Edits to a minibinder against Legionella RecR

The target was RecR, a recombination protein from Legionella pneumophila. The site comprised a helix and a neighbouring proline-containing stretch, faced by helices 1 and 3 of an 81-residue binder.

Target sequence: MDALSRLVEALRCLPGVGPKSAQRMVFHLLQHQRQRGLHLASCLEQAMKHISHCQQCNNYTEQTLCTLCQNPNRDSTLLCVVESPADVSAIEQSNSFQGKYFVLMGKISPLDGLGPDDIGLPKLKELIIREKIQEVILALSPSVESQTTIHFIHQLLKDETVNISQLAHGIPSGGELEFLDGNTISSALKNRAVINV

Starting binder: GNDDIQYPANPQLKAFLLQFYIDLVEVAYYQPEKYAKLDDKALFDLFKDIQDVIENQETITKRRLKDIIRRYDEIMEAANS

The two are predicted to dock like this:
Amino acid sequence: MDALSRLVEALRCLPGVGPKSAQRMVFHLLQHQRQRGLHLASCLEQAMKHISHCQQCNNYTEQTLCTLCQNPNRDSTLLCVVESPADVSAIEQSNSFQGKYFVLMGKISPLDGLGPDDIGLPKLKELIIREKIQEVILALSPSVESQTTIHFIHQLLKDETVNISQLAHGIPSGGELEFLDGNTISSALKNRAVINV
Amino acid sequence: GNDDIQYPANPQLKAFLLQFYIDLVEVAYYQPEKYAKLDDKALFDLFKDIQDVIENQETITKRRLKDIIRRYDEIMEAANS
């Protein structure tokens, strides 16, 4: 019972796995999948011990540099900045990109206590300068946190001779105000401008 | 009263609120002397409210918009005191 309880508790480390789900998984393994359970344990141990971050792009790898960063046929002046490893995989599957990546592994999130230094923006700037990157493609989500991150990347790089572009993800087009109480919006903008000036 | 009137959360309004969010991040993470003057709960609640309007709302009441603007102005006034 202690081993069973410890395994159930351990599986709860996974996102979306509650106590009932963890217990069902453990009973399934014990009743039907013991050999695969042993294989799973081995794979988990090996992955946790040997997978780290690529020293250049921050993606997951067992090596010092990932396979993409080691590839001399890739354009070292073209950098695609993404939030996660899944984004790298998605872009690679398109076969449309021959540059290199930087994986933020997150975004600026005041609610989570993650500021610009917590997502490696200085490390991104150092990479851009060191590798003489000519174009940075920002492939980030449309969320408030990601749009905030984009703003600070632009500020970080404002004095560098690098072209910054963004992939379209259904970016809102500028629209006319079609129907609003103009006095409320106008007064808020006027009062804000006066106070801030 | 008319504070229950609903406005569309269109791209121009969302861009306006995003600028508030960015200004608050600037104070919180790049201006520690100003941040030290702020109420952390008020700041956290404002981040949360702005993010909710931008990401989750198709409309916003006049009352809610005025409340967000007032709270932003109070925080920025405190930061600059």

All structures and binding outcomes were computed, so they are plausible estimates rather than measurements. Each variant was made from, and compared with, the best design so far, called the template. Below, residues numbered above 100 belong to the target and all others to the binder.

The first variant carried F47T and I54L in helix 3, where Phe47 lay against the target's Pro110 and Ile54 against Val144. Predicted binding was greatly weakened, and the binder had no reliable placement. Small, polar threonine probably covered the proline poorly, although I54L may have contributed.

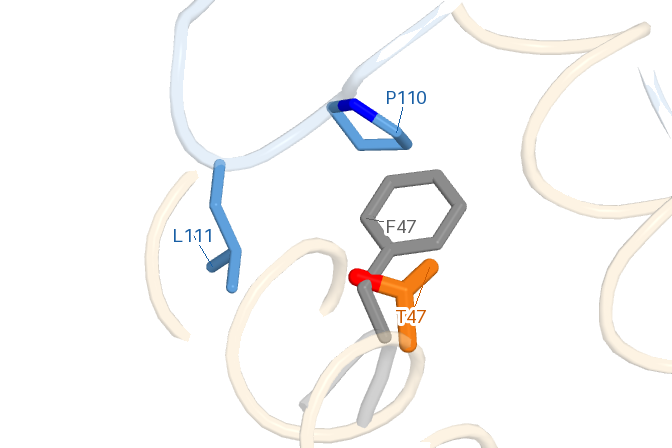
F47T beside target Pro110 and Leu111, with the old side chain gray, the new one orange and target residues blue. Each close-up shows one of several predicted models, with close polar atoms joined by dashes; the description keeps to bonds found in a majority of the models.

The next variant combined A9L, V25A and Y29F. Ala9, in a loop, had no steady target contact; in helix 1, Val25 touched Thr148 and Phe152, and Tyr29 touched Leu114, Gly115 and Pro116. Predicted binding got better, and this became the template. Leu9 stayed off the interface, Ala25 kept only Phe152, and Phe29 added Ile108 and Pro110. Glu26 also gained a hydrogen bond to His151, and Phe47 reached Leu111. A smaller neighbour and the loss of the hydroxyl may together have let the ring settle into this nonpolar patch.

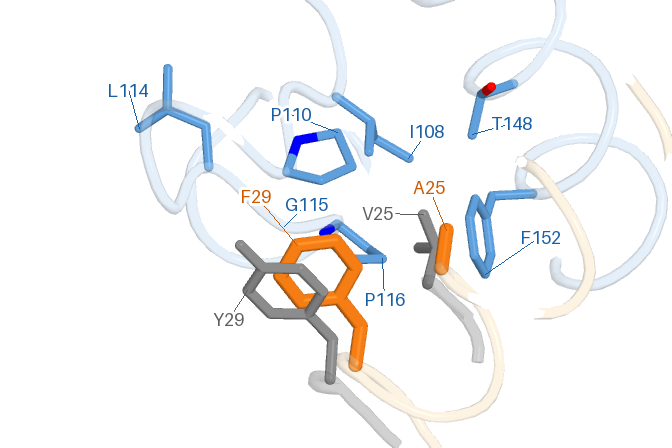
Y29F and V25A with target Ile108, Pro110, Leu114 to Pro116, Thr148 and Phe152.

I22Y and Q51T replaced residues touching His151 and Glu145, respectively. Modelled with the target, this variant seemed no different as a binder and was not kept. Tyr22 spread across Gln147, Thr148 and His151, but Thr51 only grazed Val144 and Leu18 lost Gln147. Gains and losses may have cancelled.

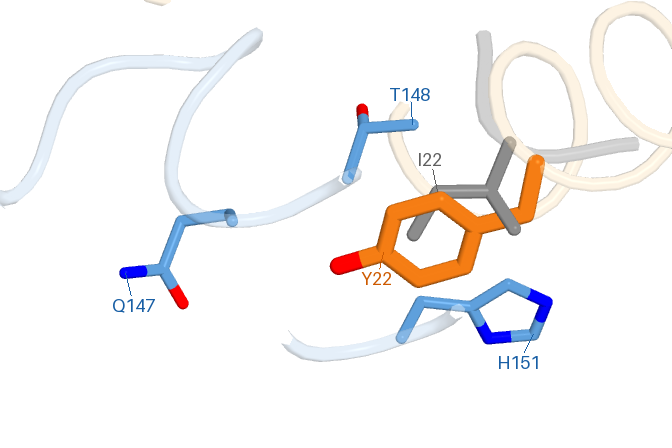
I22Y with target Gln147, Thr148 and His151.

L18K and F47Y altered Leu18, which rested on Val144 and Gln147, and Phe47, which covered Pro110 and Leu111. When they were modelled, the complex was strongly destabilized. Tyr47 kept both partners, but Lys18 merely brushed Pro142, Val144 and Gln147. Tyr21 lost Thr148, Gln51 lost Glu145 and Glu55 lost its packing against Val144. A charge beside the nonpolar Val144 was a plausible cause, though the added hydroxyl could also have been costly.

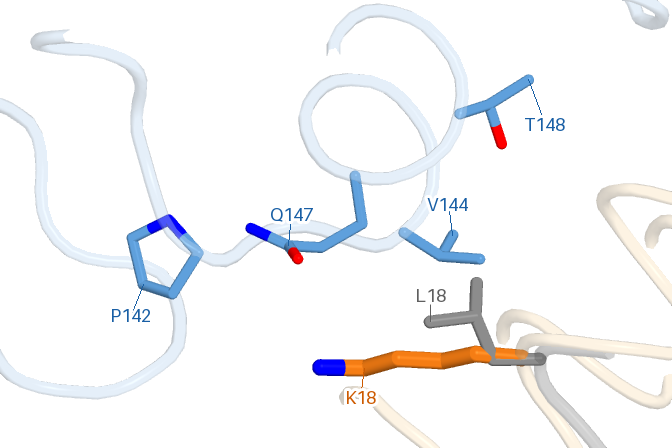
L18K with target Pro142, Val144, Gln147 and Thr148.

I22V shortened the residue against His151, while F47M replaced the ring over Pro110 and Leu111. Predicted binding suffered badly. Val22 retained His151, Met47 held only Pro110, and Phe44 gained Pro110. Thinner coverage of Leu111 may have mattered, but these modest changes did not explain so large a loss.

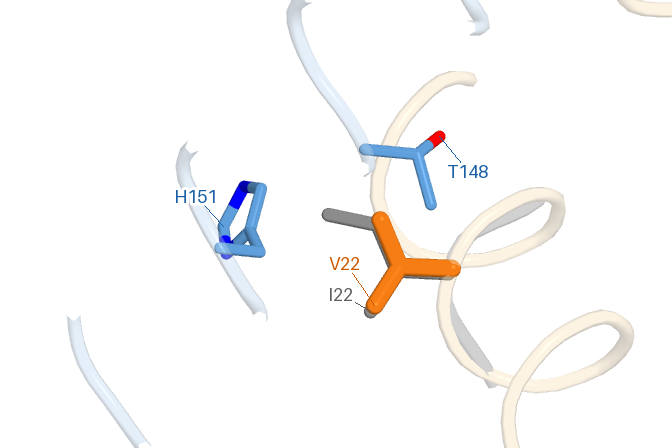
I22V with target Thr148 and His151, the old binder laid onto the new pose.

L18A, A25L and I54V changed residues touching Val144 and Gln147, Phe152, and Val144, respectively. Predicted binding weakened sharply, and no dependable complex emerged. Two edits trimmed the nonpolar cover around Val144, while leucine may have been too bulky against Phe152.

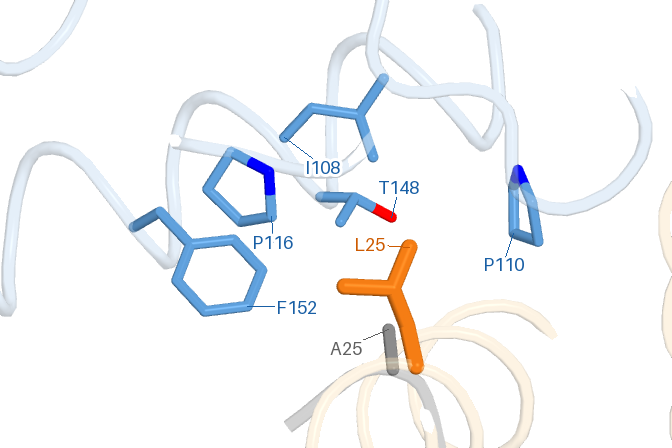
A25L with target Ile108, Pro110, Pro116, Thr148 and Phe152.

F29Q and Y30I replaced adjacent rings in helix 1. Phe29 lay on Ile108, Pro110 and Leu114 to Pro116, and Tyr30 on Pro116 and Phe152. Binding was predicted to get much worse. Gln29 hydrogen-bonded to the Gly115 backbone but lost the other partners, Ile30 kept only Pro116, and Ala25 lost Phe152. The polar bond apparently could not replace broad hydrophobic packing.

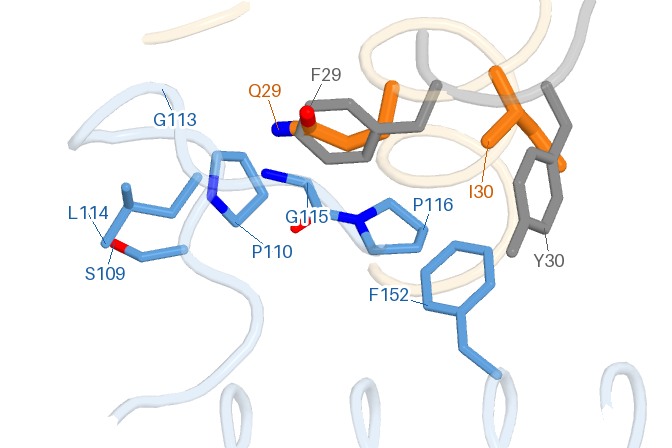
F29Q and Y30I with target Pro110, Gly113 to Pro116 and Phe152.

I5E changed a loop residue with no steady target contact, and F44M a helix 3 residue against Leu111. The modelled variant appeared to be a stronger binder and became the template. Glu5 stayed off the interface, Met44 kept Leu111, and Gln51 lost Glu145. The contacts did not explain the gain; flexible methionine may have fitted better, or glutamate may have suited the loop.

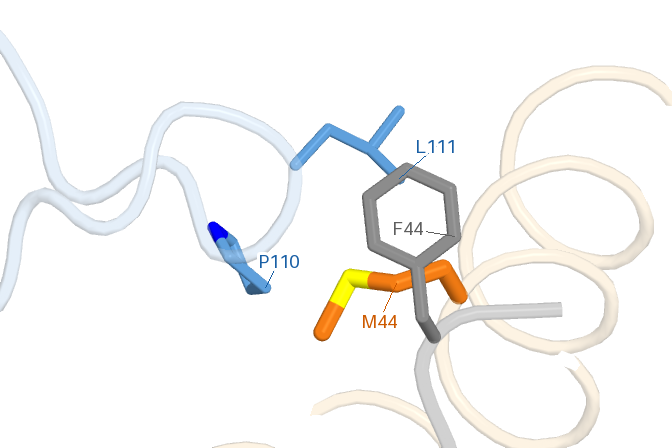
F44M with target Pro110 and Leu111.

L18A, F29M and E55P came next. Leu18 touched Val144 and Gln147, Phe29 touched Ile108, Pro110 and Gly113 to Pro116, and Glu55 lay against Ser143 and Val144, hydrogen-bonding to the latter's backbone. The modelled complex was greatly destabilized, and the binder shifted. Ala18 scarcely reached its partners, Met29 traded Gly113, Leu114 and Pro116 for Phe152, and Pro55 had no steady contact. Gln51 gained a hydrogen bond to Glu145, which presumably could not offset losses at both ends of the site. Proline may also have distorted helix 3.

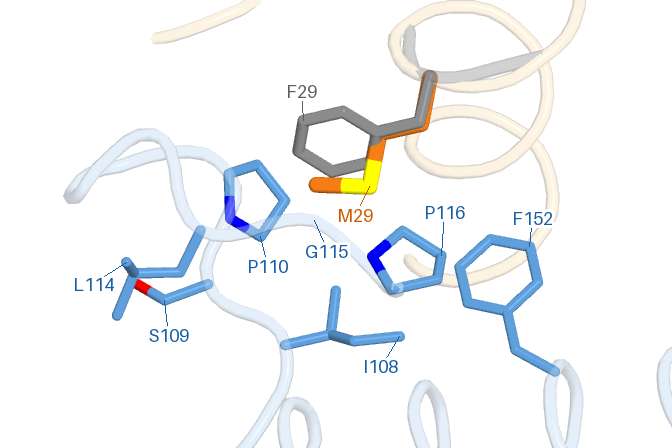
F29M with target Ile108, Pro110, Leu114 to Pro116 and Phe152, the old binder laid onto the new pose.

Y30L replaced the ring against Pro116 and Phe152, and D40N changed a helix 3 residue without steady target contact. Predicted binding improved, and both edits entered the template. Leu30 touched only Phe152, and Asn40 remained off the interface. The ring was evidently dispensable, but the contacts did not reveal which edit helped.

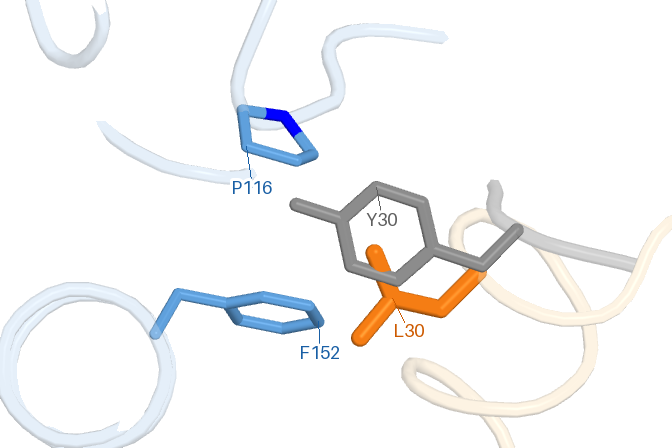
Y30L with target Pro116 and Phe152.

L18V and A25K altered the helix 1 residues facing Val144 and Gln147, and Phe152, respectively. Predicted binding was far weaker, with no trustworthy pose. A long, charged lysine probably could not fit where alanine had met Phe152, and valine may have had too little reach at position 18.

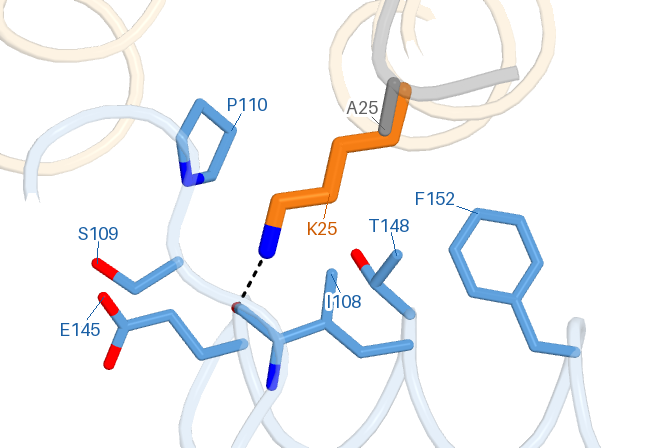
A25K with target Ile108, Pro110, Glu145, Thr148 and Phe152.

F20L, F29Y and K48E were tested together. Phe20 had no steady target contact, Phe29 covered the patch from Ile108 to Pro116, and Lys48 lay against Leu111. Predicted binding got worse. Leu20 remained off the interface and Glu48 kept Leu111, which Phe47 lost. Tyr29 gave up Gly113 but gained Phe152 and a hydrogen bond to the Leu114 backbone. This fitted the earlier hint that phenylalanine suited the patch better, although the charge reversal or F20L could have been responsible.

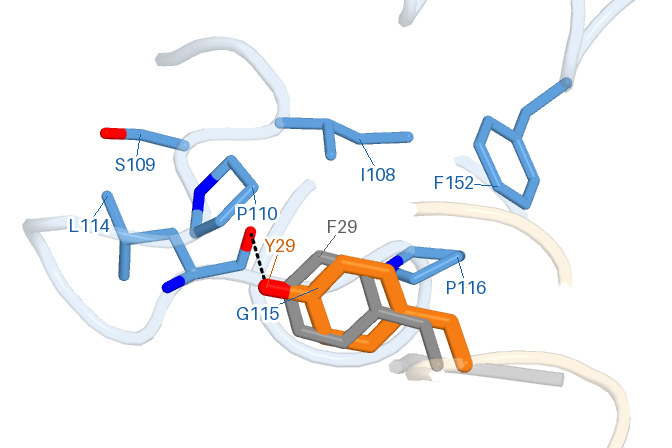
F29Y with target Ile108, Pro110, Leu114 to Pro116 and Phe152.

E26M replaced the glutamate hydrogen-bonded to His151, and L30E the leucine against Phe152. In the model, the variant seemed to bind about as well as the template, which was retained. Met26 touched His151 and Phe152, Glu30 still met Phe152, and Phe29 also reached it. Added packing may have compensated for the lost hydrogen bond.

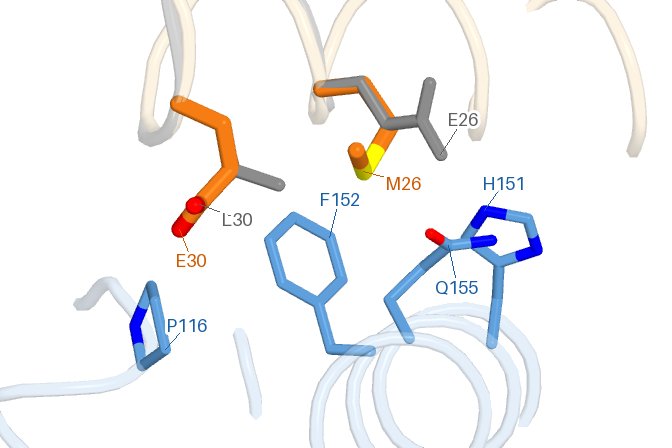
E26M and L30E with target Pro116, His151, Phe152 and Gln155, the old binder laid onto the new pose.

I22L, A25K and F29E ran along one face of helix 1, where Ile22 touched Thr148 and His151, Ala25 touched Phe152, and Phe29 covered the patch from Ile108 to Pro116. The modelled complex was severely destabilized and had no reliable arrangement. Burying two charges against a largely nonpolar surface was the likeliest cause.

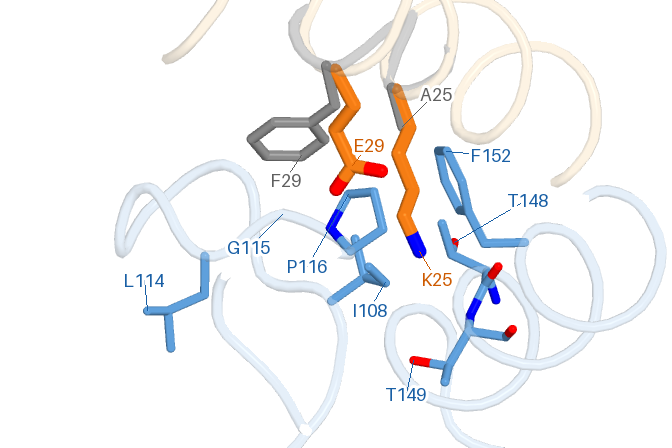
F29E and A25K with target Ile108, Leu114 to Pro116, Thr148 and Phe152, the variant laid onto the earlier design's pose.

Y21T, Q51I and E55L all changed neighbours of Val144. Tyr21 also touched Pro110 and Thr148, while Glu55 touched Ser143 and bonded to the Val144 backbone. Predicted binding suffered heavily, and the binder's placement became uncertain. Threonine was probably too short to bridge the two halves of the site, and leucine could not form the hydrogen bond.

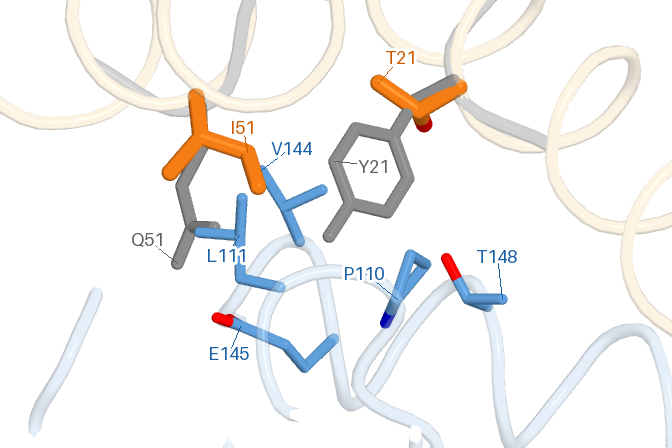
Y21T and Q51I with target Pro110, Leu111, Val144, Glu145 and Thr148.

Y21I, A25W and M44W replaced the tyrosine spanning Pro110, Val144 and Thr148, the alanine against Phe152 and the methionine against Leu111. Predicted binding was greatly weakened, and no credible pose was found. The tryptophans may have crowded the interface, particularly at position 25, while isoleucine lacked the tyrosine's reach.

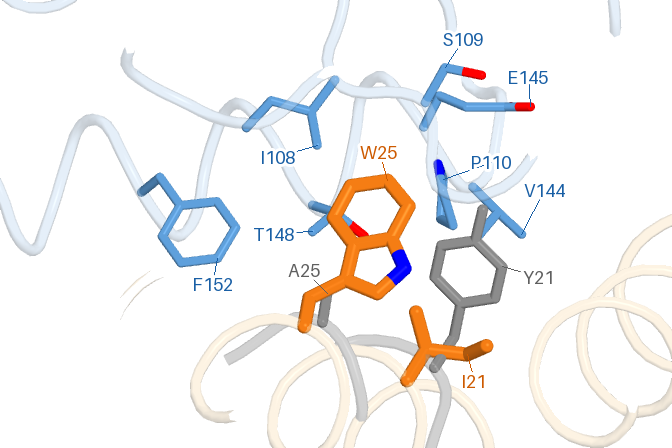
A25W and Y21I with target Ile108, Pro110, Val144, Thr148 and Phe152.

F47L and K48R changed adjacent helix 3 residues, both touching Leu111, with Phe47 also on Pro110. Predicted binding stayed about where it was, as did the template. Both new residues kept those partners, and Phe29 gained Ser109. Leucine apparently supplied enough nonpolar surface without a ring, and arginine preserved the long, positive side chain.

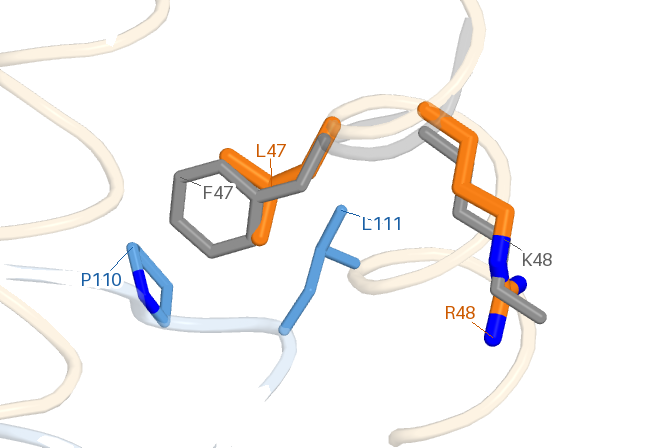
F47L and K48R with target Pro110 and Leu111.

The best design overall carried I5E, A9L, V25A, Y29F, Y30L, D40N and F44M. It was predicted to bind far better than the starting design, with a confidently modelled interface.

Final binder: GNDDEQYPLNPQLKAFLLQFYIDLAEVAFLQPEKYAKLDNKALMDLFKDIQDVIENQETITKRRLKDIIRRYDEIMEAANS

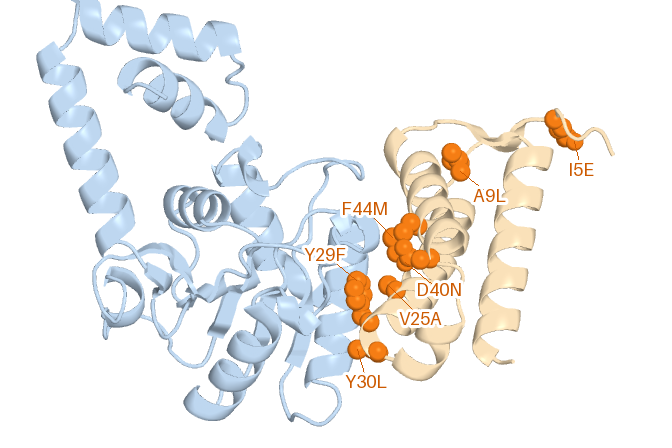
The final complex, with the target pale blue, the binder pale orange and side chains that differ from the start as orange spheres.

Because edits always came in groups, preferences at single positions remained inferences. On helix 1, the predictions favored phenylalanine at position 29 over the target's Ile108 to Pro116 patch, a small residue at 25 against Phe152, tyrosine at 21 bridging Pro110, Val144 and Thr148, and leucine at 18 against Val144 and Gln147. On helix 3, they favored phenylalanine or leucine at 47 over Pro110 and Leu111, methionine at 44 and lysine or arginine at 48 against Leu111, and Ile54 and Glu55 at Val144, the glutamate bonding to its backbone. Positions 26 and 30 appeared more tolerant.

The predictions argued against large residues at 25, charged ones at 18, 25 or 29, smaller ones at 18 or 21, and threonine, tyrosine or methionine at 47. Overall, they favored close-fitting nonpolar packing across both halves of the site over new hydrogen bonds gained at its expense.